Client: What surface does this antibody Fv cover on its target, an acyl carrier protein from an unclassified Kitasatospora?

Target: MSSHVHPDLAEILVTAFQVPTEEVRPTATLEELGLDSLAVIELADILAERLAVQVTEGELAAGSSLAAVSALLGDRTGAR

Starting design: VH: EVQLVESGGGLIQPGGSLRLSCAASGLSLRRYSIHWVRQAPGKGLEWVSVLAILDNTQYADSVKGRFTISRNNSKNTLYLQMNSLRAEDTAIYYCARSATFALDSWGQGTLVTVSS VL: DIQMTQSPSSVSASVGDRVTITCRASQGISDYLAWYQQKPGKAPQLLIYAADSLESGVPPRFSGSGSGTDFTLTITSLQPEDFASYYCQQTLLEPPWTFGGGTKVEIK

The two are predicted to dock like this:
Amino acid sequence: MSSHVHPDLAEILVTAFQVPTEEVRPTATLEELGLDSLAVIELADILAERLAVQVTEGELAAGSSLAAVSALLGDRTGAR
Amino acid sequence: EVQLVESGGGLIQPGGSLRLSCAASGLSLRRYSIHWVRQAPGKGLEWVSVLAILDNTQYADSVKGRFTISRNNSKNTLYLQMNSLRAEDTAIYYCARSATFALDSWGQGTLVTVSS
Amino acid sequence: DIQMTQSPSSVSASVGDRVTITCRASQGISDYLAWYQQKPGKAPQLLIYAADSLESGVPPRFSGSGSGTDFTLTITSLQPEDFASYYCQQTLLEPPWTFGGGTKVEIK
């Protein structure tokens, strides 16, 4: 599972935003997965609260890759 | 500390209704997918329902149309409305939080007995 | 629906024994597989998520392996507190997130 999407991010995308599991790839962007600007705001709020981290909507712009988001989350959280 | 506490179980006649509650502390229920899982006496675990983040719902075929999952965010409480109860609905009902595609926090369960 | 076939249904073992429990999915589920322990009269507890990732606080004598359709939970040296029932669960994509039938590990 190395160099992959953060597990909490993957679950939220699949279960809350109905992203197909096979599309949750490190190189995919939030925009490519169908998340508009309002969805990205909600995603940032969910992640910040679940992981107790400082994550803003600006850091999760629609063009952000899942790898970039995962790296950001990994830098700011401990193990789940 | 994350805690989930189920309540509302009891003895009911077939065809009756019950509403189960799952009160949460130490987490905001609206930020997680929360599931109901049941276990008939002496039997294994059976998945029942989920209320996903952003309020998408799914149900096992065996309860679809009879059970409704919902949440009250201000009370941080999940509900399972169970209508048209049958003997085969007799079970301990657990609420459980999902994270990382796994149920990582469980309540202690509440017993529902459906018998004439 | 994805059926989960878990075996054995029960095993008798002694403290210190190695125990292996298997699950087979009726179709590929990648690594979306969790393992739970349930002690008598208690709620289940998560042991393993993502097929092989140990939940925080779970002793390292527990390990999971497998991908696709065939999965294994191994306890390398049974302790008295490990006598319990164990369940696998597939968590691929959309519900239902079906459970295996369970394995009861009993003291010999």

Consultant: It covers two helical stretches and an adjoining loop, where acidic side chains border hydrophobic patches. All structures and binding outcomes here are computed predictions, not measurements. Numbering is sequential along each chain; HC and LC mark the binder's heavy and light chains, and unmarked residues are the target's.

Initially, HC Arg30 and HC Arg31 form salt bridges with Glu49, while HC Ile53 and HC Leu54 rest against Ala16. HC Ser98 and the CDR-H3 backbone hydrogen-bond to Glu11, HC Phe101 covers Ala10, Glu11 and Val14, and the light chain reaches Pro20 and Thr21.

Client: What does the first step, HC Tyr32Trp + HC Thr100Asn, do?

Consultant: It is predicted to impair binding. HC Tyr32 in CDR-H1 lies against Arg50, and HC Thr100 in CDR-H3 touches Pro7 while its backbone bonds to Glu11. The variant has no reliable pose, so its contacts cannot explain the loss.

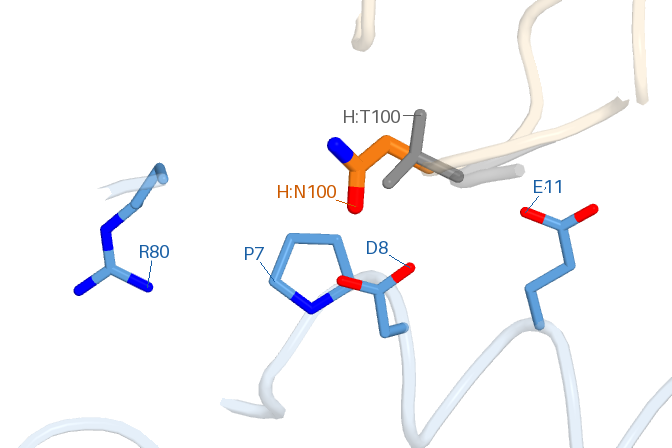
HC Thr100Asn near Pro7, Asp8 and Glu11, with the old side chain gray, the new one orange and target residues blue. Each close-up shows one of several predicted models, with close polar atoms joined by dashes; the text counts only contacts that most of the models share.

Client: And HC Arg31Tyr + HC Ile53Gly + HC Thr100Ile + HC Asp104His?

Consultant: This is a poorer predicted binder than the start, with no dependable placement. It removes the charge pairing HC Arg31 with Glu42 and Glu49, and the HC Ile53 side chain that meets Ala16 and Ile46. Either could matter, as could the CDR-H3 changes, although HC Asp104 has no steady target contact.

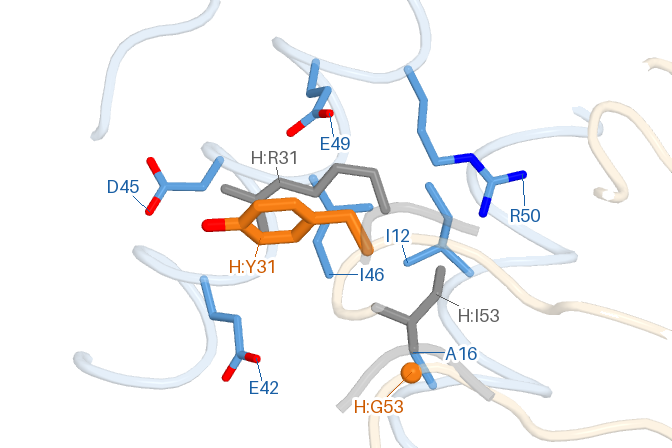
HC Arg31Tyr + HC Ile53Gly, with Ala16, Glu42, Ile46 and Glu49.

Client: How about HC Ile53Pro + HC Ser98Arg + HC Thr100Phe + LC Tyr32Phe?

Consultant: It is predicted to bind worse, so the start remains the current lead. No trustworthy pose emerges. Arginine may be too long to replace HC Ser98 at Glu11, and proline may distort CDR-H2, but the changes beside Pro7 and Thr21 cannot be excluded.

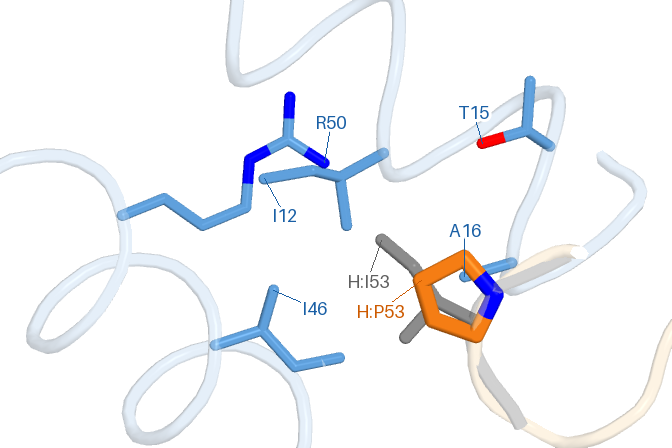
HC Ile53Pro, with Thr15, Ala16 and Ile46.

Client: What about HC Tyr32Trp + HC Thr100Asn + LC Leu92Gly + LC Leu93Ile?

Consultant: This is a better predicted binder and becomes the current lead. The new heavy-chain residues keep their predecessors' contacts. In CDR-L3, LC Gly92 gains a backbone hydrogen bond to Thr21 where leucine had no steady contact, and LC Ile93 keeps Thr21 but leaves Pro20. Elsewhere, HC Asn56 gains a bond to Thr15 and HC Arg31 loses Glu42 and Asp45. Since the heavy-chain pair alone fares worse, the light-chain pair makes the difference, perhaps because glycine lets the loop adjust.

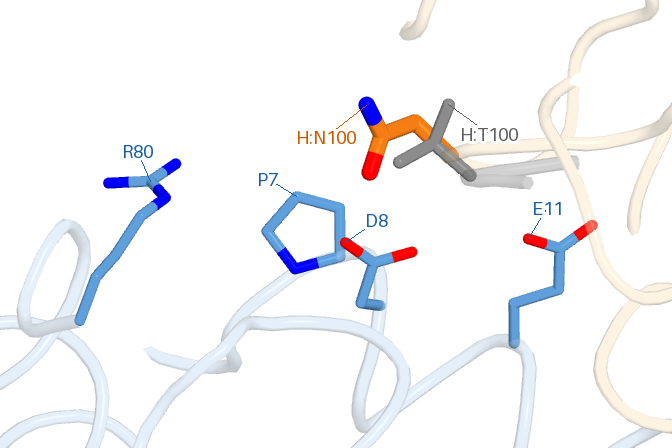
HC Thr100Asn, with Pro7, Asp8, Glu11 and Arg80.

Client: What happens with HC Leu54Ile?

Consultant: It is predicted to improve binding and is carried forward. This CDR-H2 residue keeps Ala16 and trades Phe17 for Gln18 as the pose shifts. HC Asn100 gains packing and hydrogen bonds with Asp8, while HC Arg30 loses its bridge to Glu49, HC Ile53 leaves Ile46 and HC Asn56 loses its Thr15 bond. Branching nearer the backbone may favor this new seating.

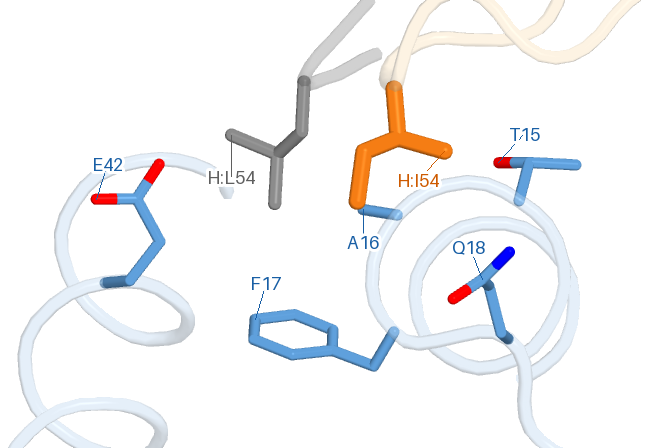
HC Leu54Ile, with Ala16, Phe17 and Gln18.

Client: And HC Ser28Tyr + HC Phe101Ile + LC Tyr49Phe + LC Gly92Tyr?

Consultant: That is a far poorer predicted binder, and it cannot be placed reliably. It removes the HC Phe101 ring over Ala10, Glu11 and Val14, and adds bulk where LC Gly92 bonds to Thr21. Both are plausible costs, inseparable from changing HC Ser28 near Glu49 and framework residue LC Tyr49 on Pro7.

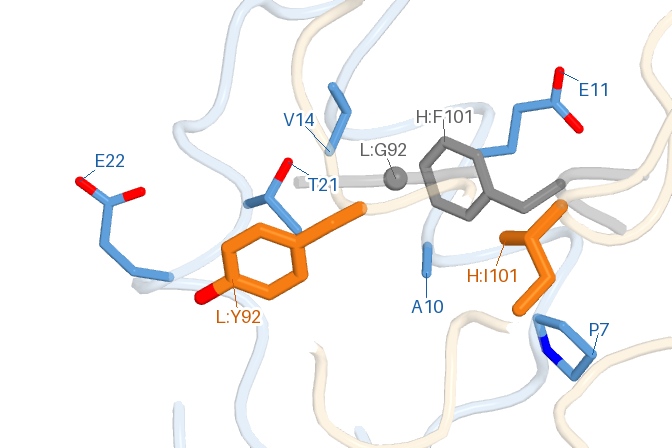
HC Phe101Ile + LC Gly92Tyr laid onto the earlier design's pose, with Ala10, Glu11, Val14 and Thr21.

Client: How does HC Ala52Tyr + HC Ala102Gly fare?

Consultant: The pair is predicted to impair binding. In CDR-H2, tyrosine packs against Thr15, which alanine only grazes, but LC Ala50 loses contact with Pro7. HC position 102 has no steady target contact either way, so any harm from glycine is probably indirect, perhaps a loosening of CDR-H3.

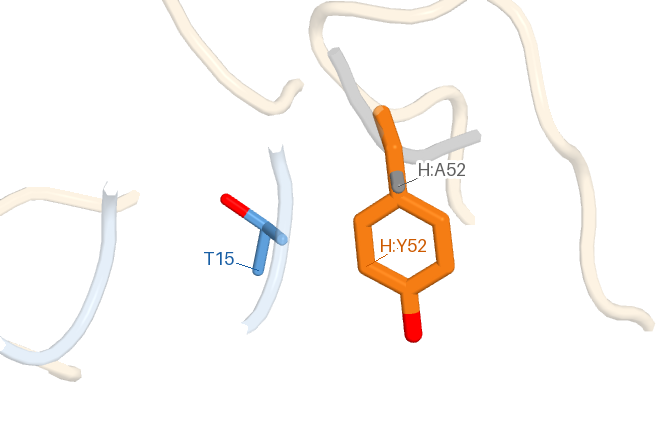
HC Ala52Tyr beside Thr15.

Client: What about LC Tyr49Asp + LC Ile93Leu?

Consultant: It is predicted to bind far worse, with no credible pose. LC Tyr49 lies on Pro7, whereas LC Ile93 now only brushes Thr21. Aromatic rings pack well against proline, so a short acid near this acidic helix seems the likelier problem, though neither substitution is isolated.

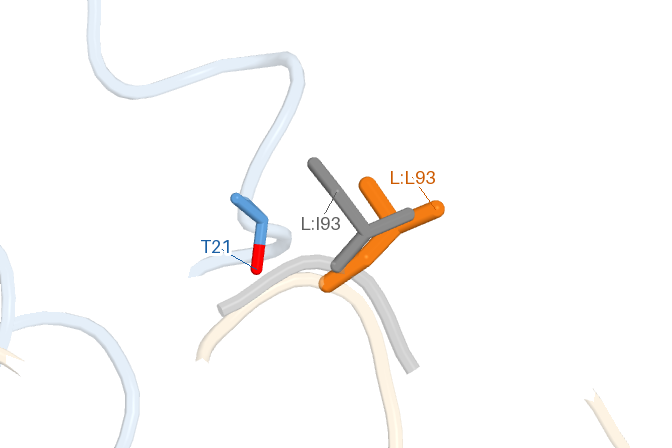
LC Ile93Leu beside Thr21.

Client: And HC Ser28Val + HC Ser98Gly?

Consultant: This too is a far poorer predicted binder, and its placement is uncertain. HC Ser28 hardly reaches Glu49, but HC Ser98 hydrogen-bonds to Glu11. Glycine has no hydroxyl to offer that carboxylate, which may explain the loss.

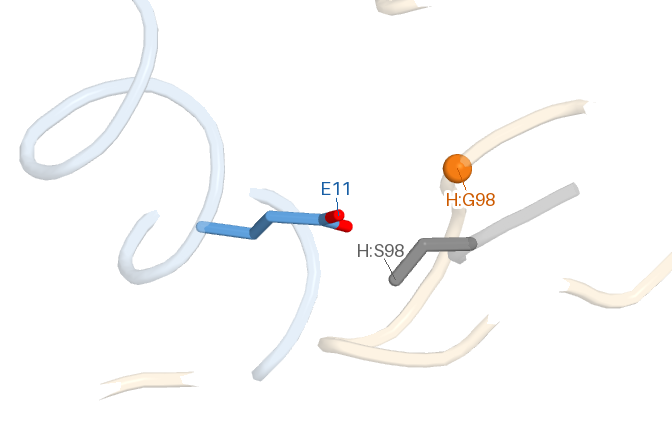
HC Ser98Gly beside Glu11.

Client: What does HC Ala52Tyr + HC Asp55Gly do?

Consultant: It is predicted to bind better and becomes the current lead. Tyrosine again settles against Thr15, and now HC Ile53 gains a backbone-to-backbone hydrogen bond with that residue. HC position 55 has no steady contact before or after; glycine may relax CDR-H2 or help by removing charge near an acidic target. The same tyrosine thus fares differently depending on its companion substitution.

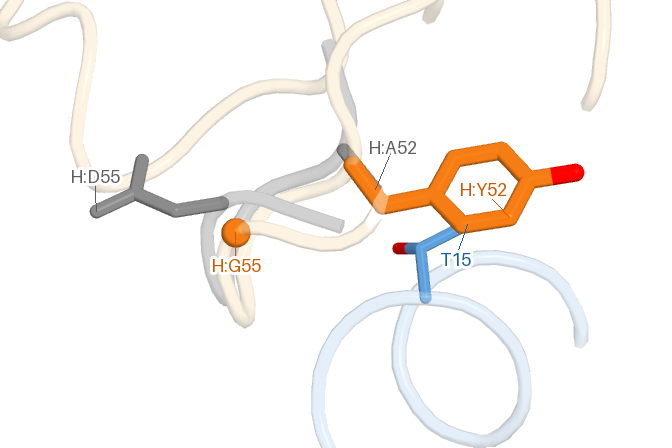
HC Ala52Tyr + HC Asp55Gly, with Thr15.

Client: How about HC Arg31Tyr + HC Gln58Tyr?

Consultant: This step is predicted to improve binding, and both substitutions are kept. Going in, HC Arg31 forms salt bridges with Glu42, Asp45 and Glu49. Tyrosine gives those up but retains the packing against Ile46 and Glu49 and the backbone bond to Arg50, while HC Tyr52 gains Val14. Exposed salt bridges may be worth less here than a well-seated ring. HC position 58 in CDR-H2 makes no steady contact, yet could contribute indirectly.

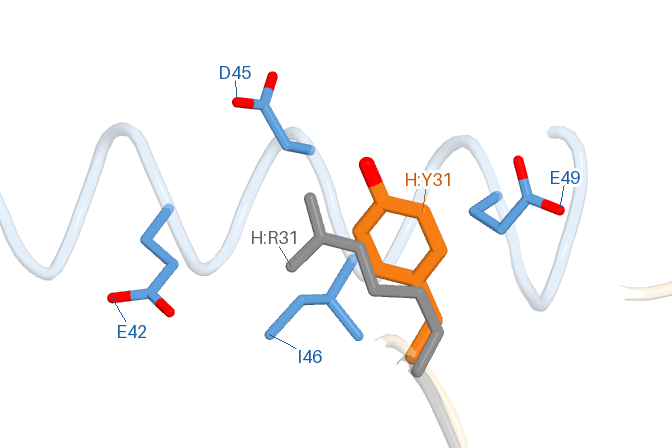
HC Arg31Tyr, with Glu42, Asp45, Ile46 and Glu49.

Client: And HC Asn100Leu alone?

Consultant: The variant is predicted to bind worse. Leucine keeps the packing against Pro7 and Asp8, and its backbone still bonds to Asp8 and Glu11. What disappears is the side-chain hydrogen bond to the Asp8 backbone, suggesting that asparagine's amide supplies something a hydrocarbon of similar size cannot.

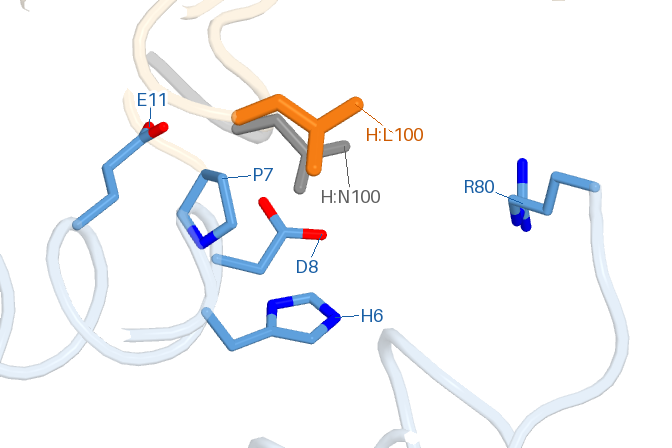
HC Asn100Leu, with Pro7, Asp8 and Glu11.

Client: What happens with HC Ile53Ala?

Consultant: It gives a far poorer predicted binder. Isoleucine covers Ala16 and bonds through its backbone to Thr15; alanine merely grazes Thr15, and neighboring HC Tyr52 loses Val14. The larger side chain probably holds this stretch of CDR-H2 in place, so even a backbone bond can depend on it.

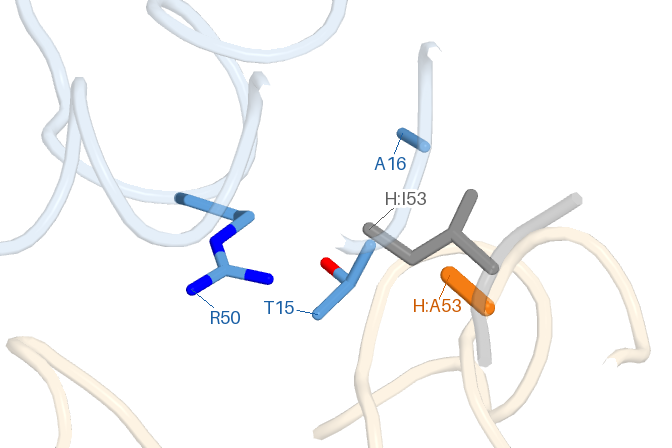
HC Ile53Ala, with Thr15, Ala16 and Arg50.

Client: What about HC Tyr31Lys + HC Trp32Tyr + HC Tyr52Leu + HC Asn100Asp?

Consultant: Together they are predicted to impair binding greatly. That is despite new salt bridges from HC Lys31 to Asp45 and Glu49, and from HC Asp100 to Arg80. HC Tyr32 keeps Arg50, but HC Lys31 loses Ile46, HC Leu52 loses Val14, and HC Asp100 puts negative charge beside Asp8. Lost packing and repulsion plausibly outweigh the added charge pairs.

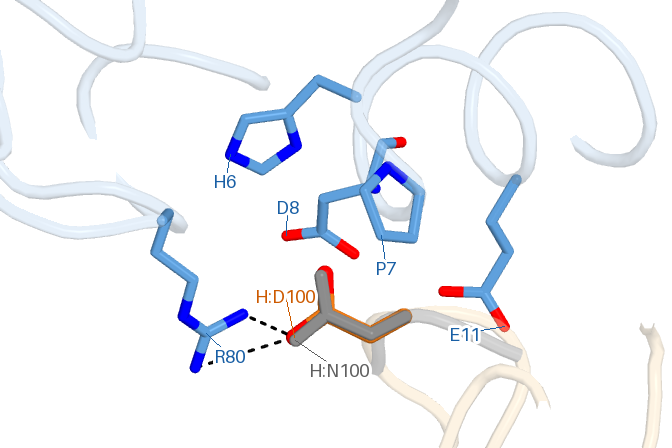
HC Asn100Asp, with Pro7, Asp8, Glu11 and Arg80.

Client: And HC Tyr52Leu + HC Asn100Thr?

Consultant: This is predicted to bind worse than the current lead. Leucine reaches Thr15 but not Val14. Threonine keeps the packing and the Glu11 bond but loses the hydrogen bonds with Asp8. Either loss may be responsible, and a new contact between HC Tyr31 and Arg50 apparently does not compensate.

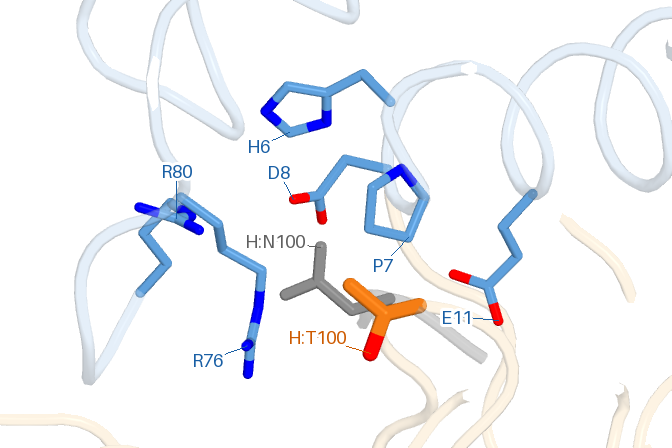
HC Asn100Thr, with Pro7, Asp8 and Glu11.

Client: How does HC Tyr31Phe + HC Ile53Phe + HC Asn56Gly + LC Gly92Glu fare?

Consultant: It is a far poorer predicted binder, without a pose firm enough to interpret. Phenylalanine might crowd the HC Ile53 site at Ala16, and glutamate might disturb the LC Gly92 backbone at Thr21. The changes to HC Tyr31 over Ile46 and to HC Asn56, which skims Gln18, could also contribute.

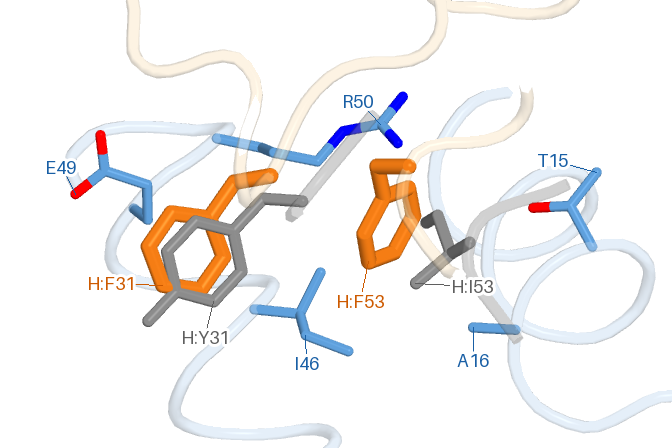
HC Tyr31Phe + HC Ile53Phe, with Thr15, Ala16, Ile46 and Glu49.

Client: What does HC Ser28Thr + HC Trp32Tyr do?

Consultant: It is predicted to bind about equally well, so the current lead stays. Threonine brushes Glu49 as serine does, and either ring lies against Arg50. HC Ser33 gains a hydrogen bond to Glu11 and, along with HC Ile53, packs against Thr15, while HC Tyr52 loses Val14. These changes may cancel.

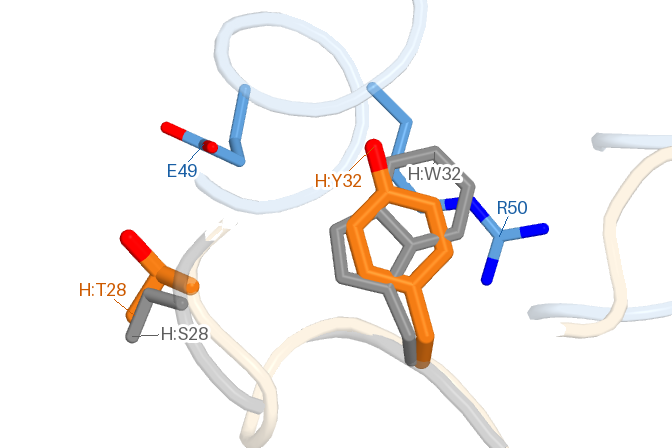
HC Ser28Thr + HC Trp32Tyr, with Glu49 and Arg50.

Client: And HC Tyr52Trp?

Consultant: Predicted binding is essentially unchanged, and tyrosine is retained. Both rings cover Val14 and Thr15, so the larger one appears to find nothing more to grip.

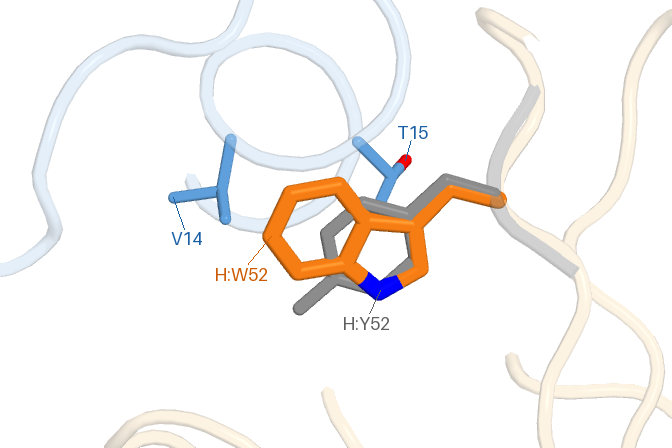
HC Tyr52Trp, with Val14 and Thr15.

Client: Which design is best overall?

Consultant: The current lead, which carries HC Arg31Tyr + HC Tyr32Trp + HC Ala52Tyr + HC Leu54Ile + HC Asp55Gly + HC Gln58Tyr + HC Thr100Asn + LC Leu92Gly + LC Leu93Ile. It is a far better predicted binder than the start, with a confidently modelled interface.

Its sequence: VH: EVQLVESGGGLIQPGGSLRLSCAASGLSLRYWSIHWVRQAPGKGLEWVSVLYIIGNTYYADSVKGRFTISRNNSKNTLYLQMNSLRAEDTAIYYCARSANFALDSWGQGTLVTVSS VL: DIQMTQSPSSVSASVGDRVTITCRASQGISDYLAWYQQKPGKAPQLLIYAADSLESGVPPRFSGSGSGTDFTLTITSLQPEDFASYYCQQTGIEPPWTFGGGTKVEIK

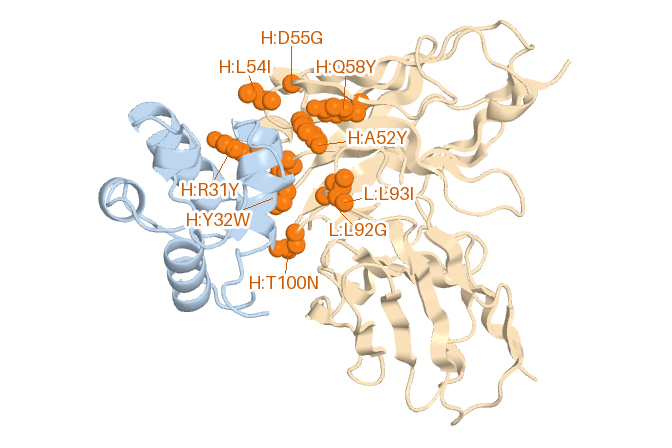
The whole final complex, with the target pale blue, the binder pale orange and side chains that differ from the start as orange spheres.

Client: So what does this target want from a binder?

Consultant: The predictions favor close packing and well-placed hydrogen bonds from Pro7 to Gln18. The clearest evidence comes from single substitutions: isoleucine over alanine at HC 53, isoleucine over leucine at HC 54, and asparagine over leucine at HC 100, where the amide bonds to the Asp8 backbone. At HC 52, either tyrosine or tryptophan spans Val14 and Thr15.

Less directly, they favor keeping HC Ser98 and HC Phe101 around Glu11, LC Tyr49 on Pro7, and aromatic rings at HC 31 and HC 32 against Ile46, Glu49 and Arg50. Glycines at HC 55 and LC 92 accompany new backbone bonds to Thr15 and Thr21, though neither is tested alone.

They disfavor shrinking HC Ile53 and replacing the HC Asn100 amide in the final interface, and probably also leucine at HC 52, glycine at HC 98 or HC 102, and acids near Pro7 and Asp8. Although this surface is acidic, the predictions favor preserving its hydrophobic contacts over trading them for salt bridges.